Biochemist: The target is a GH25 family lysozyme from Ruminococcus sp. 210702-SL.1.03.

Target sequence: MQIGYGRYAGQIDKTFARNYSECKKHGIPCGGYWFSYATTADEARAEAKCCIAAIKGKQFEYPIYFDVEGKSLVGKTGVSAMCKAFCEELEKAGYFAGIYMSR

Starting minibinder: QEGFFAIPYGNSPAMQERLAARTGLRVSTELFDRDDEPLLRVRIRDADGNVRERTLPLSEAAADPEVRLFIYRIAQ

Folding the sequences together gives this model.
């Protein structure tokens, strides 16, 4: 399920709270993804902190994924640094992390 | 949503232990760049101690059978 996007507070997907509640109500394993607008590792780290704040107190069976613009980011030297920065922050906060690439 | 893929990250020792307890696999990842292309190095240790290492473009990692099996095991 989409959690939110970007690097500013409060940018949570309108459907996140409902979708999370439905997953828990029905015993469905859930995971989430954060839609990235980052172009630097510092921005990706800021996005991770926003994501962590949005999911505080919730439980996920699947990783929390960093959703990068796959095609626009392919071949850019900064993509690995951004992914690392986001995932490291999630892991420090105690969540399983991953990388989600859309085409 | 069409044409997307997901790759688990598990670089910190604490997360590797939690993933191993959950999946039976100890997975570590390393991201780096080669020729302006992001690459993922994935090292997988199974419960029997067998270690497999893969280095592949990030865009190909989600289609890799070993990576996909690990993602599936995280779910159940």
């Amino acid at each position: 399920m989409q959690i939110g996007y970007g690097r500013y507070a409060g940018q949570i997907d309108k459907t996140f709270a409902r979708n999370y509640s439905e997953c828990k109500k029905h015993g469905i394993p859930c995971g989430g993804y954060w839609f990235s607008y980052a172009t630097t590792a510092d921005e990706a780290r800021a996005e991770a902190k926003c994501c962590i704040a949005a999911i505080k107190g919730k439980q996920f069976e699947y990783p929390i994924y960093f959703d990068v613009e796959g095609k626009s980011l392919v071949g850019k030297t900064g993509v690995s640094a951004m992914c690392k920065a986001f995932c490291e922050e999630l892991e420090k906060a105690g969540y399983f992390a991953g990388i989600y690439m859309s085409r | 949503q069409e044409g997307f893929f997901a790759i688990p990250y598990g670089n910190s020792p604490a997360m590797q232990e939690r993933l191993a307890a959950r999946t039976g696999l100890r997975v570590s990842t390393e991201l780096f760049d080669r020729d302006d292309e992001p690459l993922l190095r994935v090292r997988i240790r199974d419960a029997d101690g067998n270690v497999r290492e893969r280095t592949l473009p990030l865009s190909e990692a989600a289609a890799d059978p070993e990576v996909r099996l690990f993602i599936y095991r995280i779910a159940q």

Structural biologist: All structures and binding effects here are computed predictions, with no experimental measurements behind them.

Biochemist: What does F4Y+A75S do to the binder?

Structural biologist: Predicted affinity is essentially unchanged, so the starting design remains the baseline. Originally, loop residue F4 rests against target Y100, and A75, in the third helix, against target Y62. Both edits add a hydroxyl, but the mutant's placement is too uncertain to say what either touches.

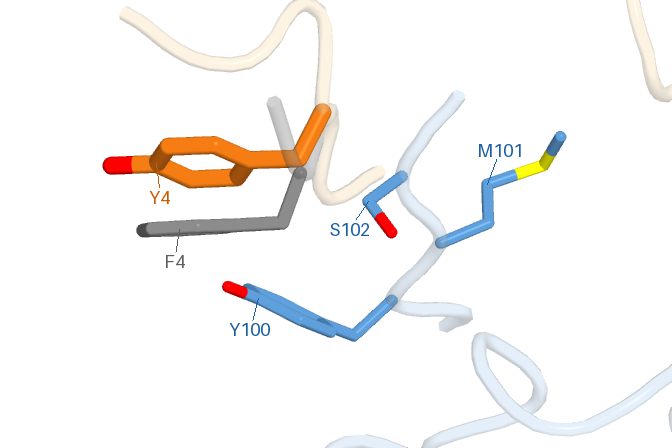
F4Y beside target Y100, M101 and S102, with the old side chain gray, the new one orange and target residues blue. The close-ups each come from a single predicted structure, whose polar contacts are dashed; the discussion ignores those that don't recur across predictions.

Biochemist: And L19M, in the first helix?

Structural biologist: It is predicted to be harmless, though no improvement, and L19 stays. Leucine and methionine both lie against target F96, suggesting that either greasy side chain can cover that ring.

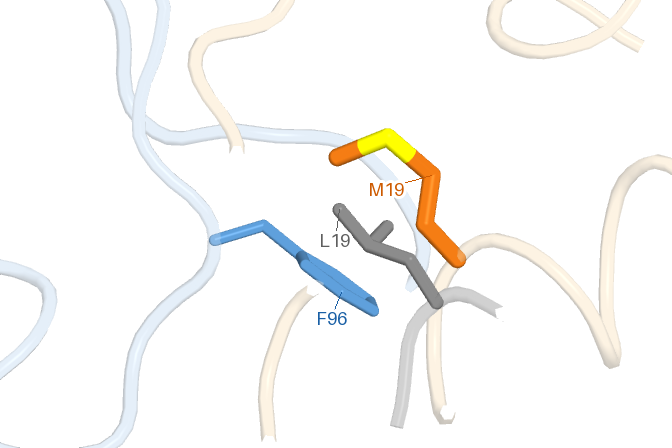
L19M with target F96.

Biochemist: How about I71V, in the third helix?

Structural biologist: Predicted affinity holds level, and the baseline stands. Valine is a methyl group smaller, but neither residue keeps steady contact with the target. Contacts shift elsewhere with no apparent net benefit.

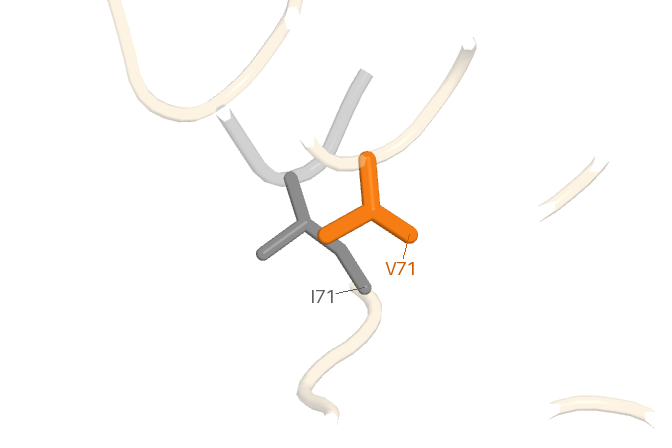
I71V, with the old binder overlaid on the new pose and no target residue near enough to show.

Biochemist: What happens with L31R+D36V?

Structural biologist: The pair is expected to hurt and is dropped. L31, on the second strand, nestles against target S80, C83, K84 and I99, while loop residue D36 touches target T77. Arginine may suit that partly nonpolar patch poorly, especially beside a lysine, but the mutant has no reliable pose and either edit could be responsible.

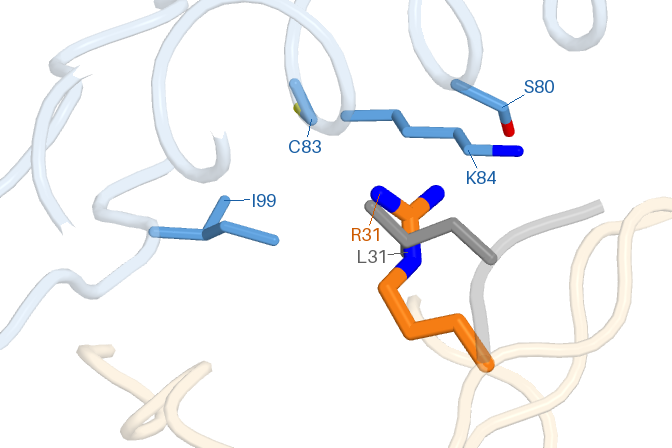
L31R with target S80, C83, K84 and I99.

Biochemist: And F4G+G10A, both in loops?

Structural biologist: Predicted affinity increases greatly, making this the new baseline. The ring against target Y100 is gone, and G4 only grazes Y100 through R103. A10, like the glycine before it, just brushes target E91, while binder S12 now packs against that glutamate. Glycine might let the chain settle, or alanine might steady its loop, but the credit cannot be divided.

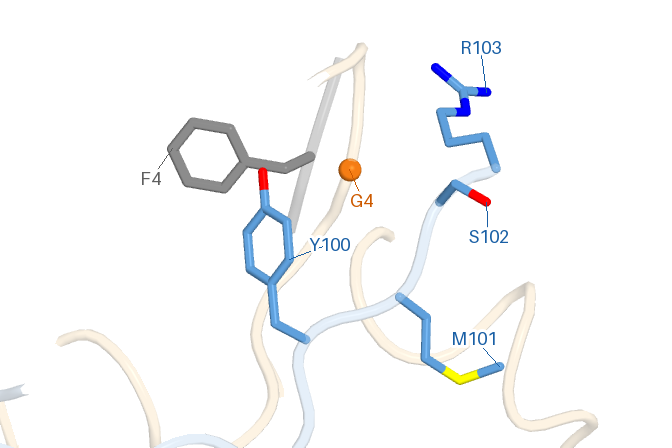
F4G with target Y100, M101, S102 and R103.

Biochemist: What about the loop edit Y9R?

Structural biologist: It is predicted to bind far more weakly, so Y9 stays. Tyrosine packs against target C87, E91 and A97. Arginine keeps the C87 contact and the backbone hydrogen bond to A97, and even forms a salt bridge with E91, but loses the packing on E91 and A97. An exposed charge pair apparently cannot replace the broad aromatic ring.

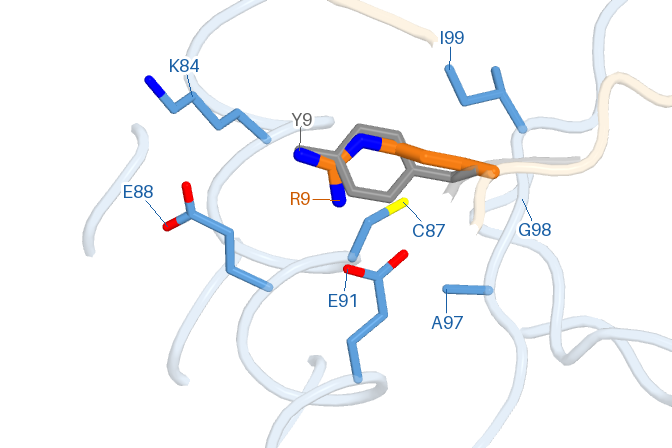
Y9R with target K84, C87, E88, E91, A97, G98 and I99.

Biochemist: How does M15F fare, in the first helix?

Structural biologist: It underperforms in silico and is set aside. Methionine stretches across target E91, G94, Y95 and F96, whereas phenylalanine touches P63 and F96. Binder R18 and R22 lose their hydrogen bonds to the backbone of target G94 and E61, and binder L19 leaves F96. The rigid ring may displace the helix.

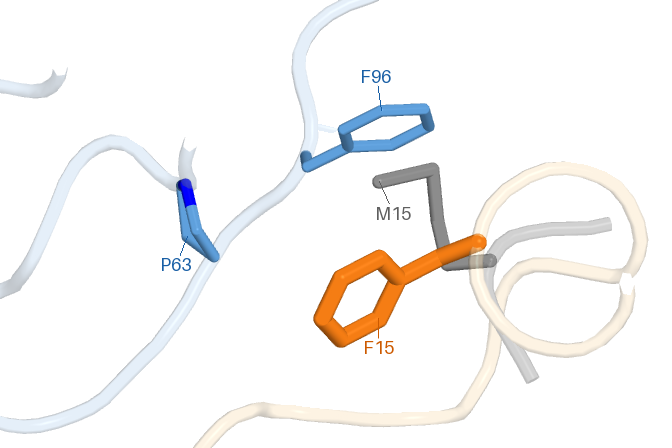
M15F with target P63 and F96, the old binder overlaid on the new pose.

Biochemist: And F5I+F32H, on the first and second strands?

Structural biologist: Together they are predicted to be neutral, and neither is kept. I5 retains the backbone hydrogen bond to target M101 and the packing on R103, though it no longer packs on M101. Residue 32 only skims target S80 either way. Backbone pairing may matter more at position 5 than the ring does.

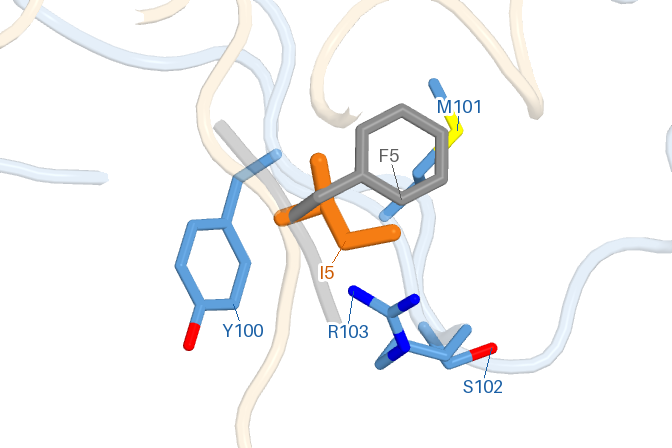
F5I with target Y100, M101, S102 and R103.

Biochemist: What does L31Y do?

Structural biologist: Predicted affinity decreases sharply, and leucine stays. Tyrosine still reaches target I99 but gives up leucine's contacts with S80, C83 and K84 on the target helix. Its long, flat side chain probably fits this spot less well than a compact, branched one.

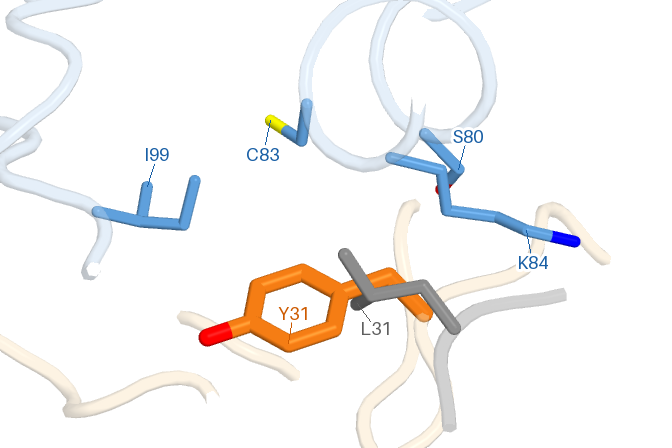
L31Y with target S80, C83, K84 and I99.

Biochemist: And A10M?

Structural biologist: It is expected neither to help nor to hurt, so A10 remains. Alanine only brushes target E91, while methionine reaches target F96, and binder Y9 picks up target K84. There seems to be room here, but no reward for filling it.

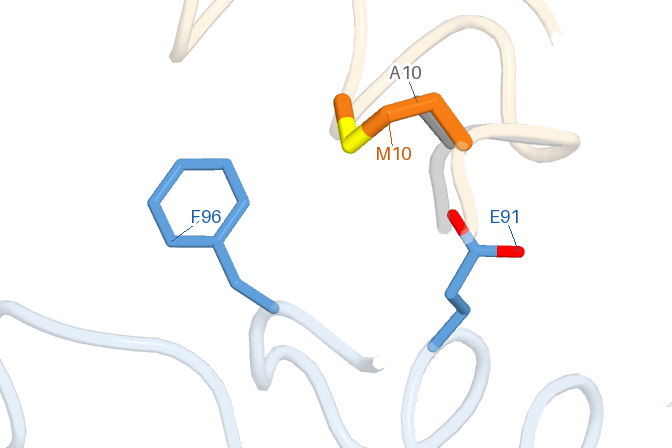
A10M with target E91 and F96.

Biochemist: What about D33E, on the second strand?

Structural biologist: That is predicted to be harmful and is discarded. Aspartate hydrogen-bonds to target S80. Glutamate does too, while also packing on T77 and S80 and bonding to the backbone of G78, V79 and S80. The richer contacts don't explain the loss, though pinning down a longer, more flexible side chain may carry a cost.

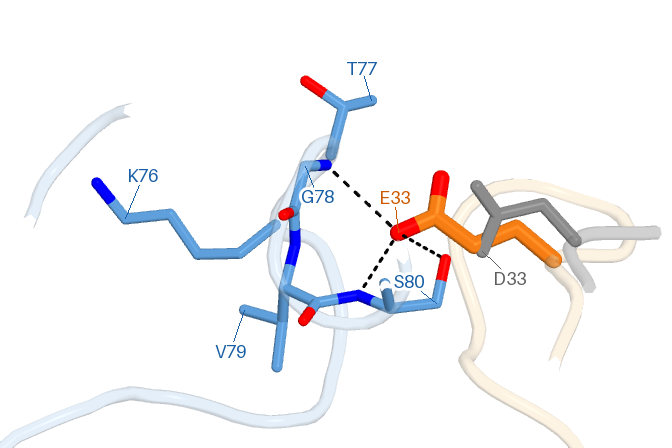
D33E with target K76, T77, G78, V79 and S80.

Biochemist: How does Q1F+R18K compare?

Structural biologist: This mutant is predicted to bind more weakly, leaving the baseline as it is. Q1, at the binder's tip, hydrogen-bonds to target D67 and touches Y100, whereas phenylalanine finds no lasting partner. In the first helix, K18 still lies on target F96 but lacks arginine's hydrogen bond to the G94 backbone. Either loss could matter.

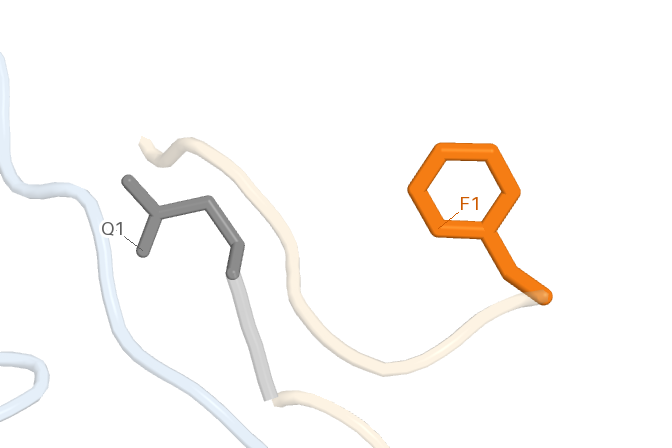
Q1F, with the old binder overlaid on the new pose and no target residue in range.

Biochemist: And E60D, in the second helix?

Structural biologist: It outperforms the baseline in silico and replaces it. The edit shortens the side chain while keeping its charge. Neither residue touches the target consistently, so the contacts offer no explanation.

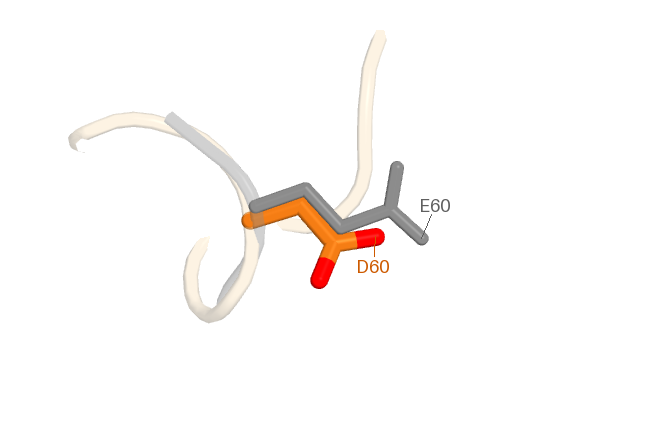
E60D, with no target residue close enough to draw.

Biochemist: What happens with Y9K?

Structural biologist: It is expected to hurt badly and is not kept. The ring that covers target C87, E91 and A97 is gone, and the mutant cannot be placed with confidence. As with arginine, a slender, positive side chain seems a poor substitute, despite the nearby glutamate.

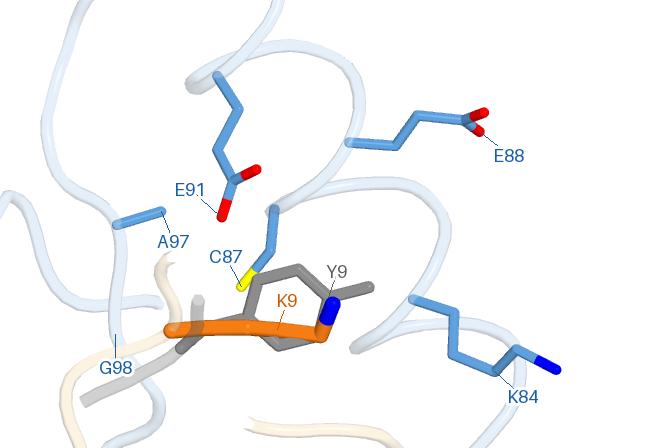
Y9K with target K84, C87, E88, E91, A97 and G98.

Biochemist: How about E2G+G3P, in the N-terminal loop?

Structural biologist: Predicted affinity decreases steeply, so both are dropped. Residue 2 has no steady target partner before or after. G3 makes a backbone hydrogen bond with target R103, which proline only grazes, and binder Q1 loses its backbone bond to target Y100. Proline's rigidity and missing amide hydrogen could account for that, though the edit isn't isolated.

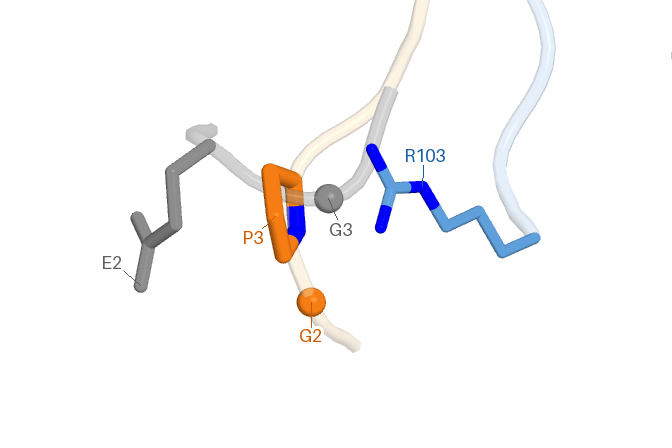
G3P and E2G with target R103.

Biochemist: And E2G+L56V?

Structural biologist: This pair is predicted to be very harmful, and the baseline stays. G2 comes just within reach of target Y100, where glutamate had no stable contact. Residue 56, on the fourth strand, has no steady target contact in either form. The interface doesn't explain the drop; valine might disturb the binder's own packing.

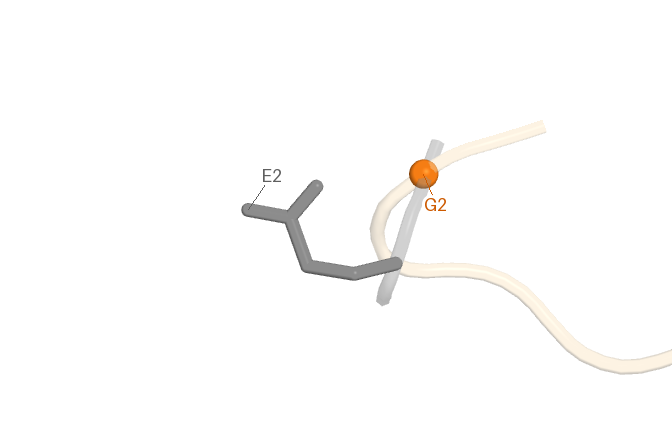
E2G, with no target residue near enough to show.

Biochemist: What does L31E do?

Structural biologist: It is predicted to bind much more weakly and is discarded. Leucine covers target C83, K84 and I99 in this baseline, while glutamate touches S80 and C83 and forms no salt bridge with K84. Taken with the tyrosine and arginine mutants, this suggests the patch prefers a medium-sized, nonpolar side chain.

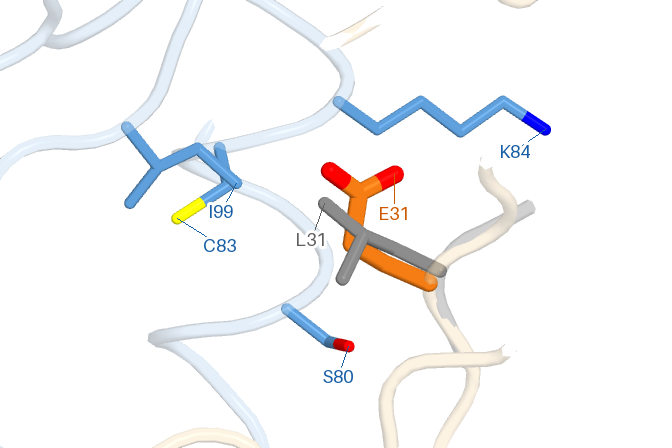
L31E with target S80, C83, K84 and I99.

Biochemist: And G3P+V27P?

Structural biologist: The mutant underperforms in silico, so neither proline is kept. Residue 3 again loses its backbone bond to target R103, and binder Q1 its bond to target Y100. Residue 27 has no steady target contact, but proline could distort the second strand, where L31 now loses target I99. Both G3P mutants point toward keeping glycine, though each carries another edit.

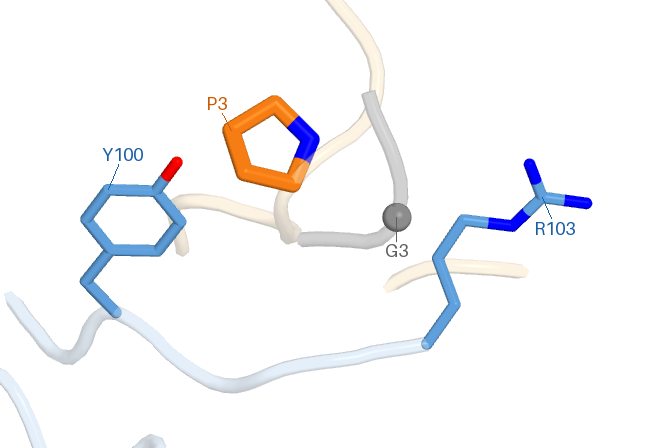
G3P with target Y100 and R103.

Biochemist: What about E2G+I71A?

Structural biologist: Predicted affinity increases, and this becomes the baseline. Neither position holds a steady target contact before or after. Binder G4 gains a backbone hydrogen bond to target Y100, while binder D36 and P38 let go of target G75 and L73. Any benefit looks indirect. E2G also appears in two mutants predicted to be much weaker, so its effect may depend on its companion, and neither edit can be credited alone.

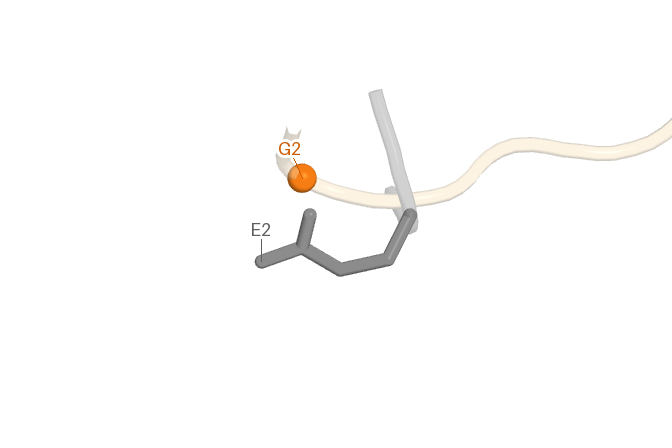
E2G, with the old binder overlaid on the new pose and no target residue in range.

Biochemist: Which design is best overall?

Structural biologist: That last one, carrying E2G+F4G+G10A+E60D+I71A. It is predicted to bind far more tightly than the starting design, with a confidently modelled interface.

Final minibinder: QGGGFAIPYANSPAMQERLAARTGLRVSTELFDRDDEPLLRVRIRDADGNVRERTLPLSDAAADPEVRLFAYRIAQ

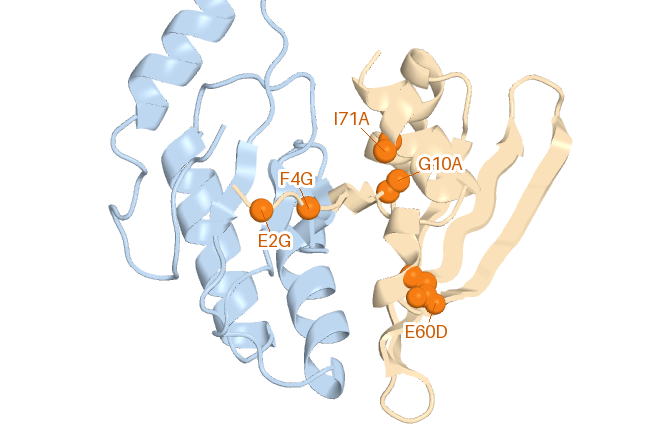
The final complex, with the target pale blue, the binder pale orange and side chains that differ from the start as orange spheres.

Biochemist: So what does this target want from a binder?

Structural biologist: The predictions favor backbone pairing between the binder's first strand and the target, with F5 bonded to M101, I7 to I99 and the adjoining loop's Y9 to A97. They favor keeping tyrosine at binder position 9, over target C87 and E91, and leucine at 31, against target C83, K84 and I99. Around target F96, they favor flexible methionine at binder position 15 and leucine or methionine at 19, with arginines at 18 and 22 reaching the backbone of target G94 and E61. A short aspartate at 33 suits target S80.

Glycine at 4 with alanine at 10 brings a large predicted gain, and the other gains come from positions without steady target contact. The predictions argue against positive charge at 9, charge or a bulky ring at 31, phenylalanine at 15, glutamate at 33 and probably proline at 3. An extra hydrogen bond or salt bridge is no guarantee of tighter predicted binding, particularly when it costs well-fitted packing.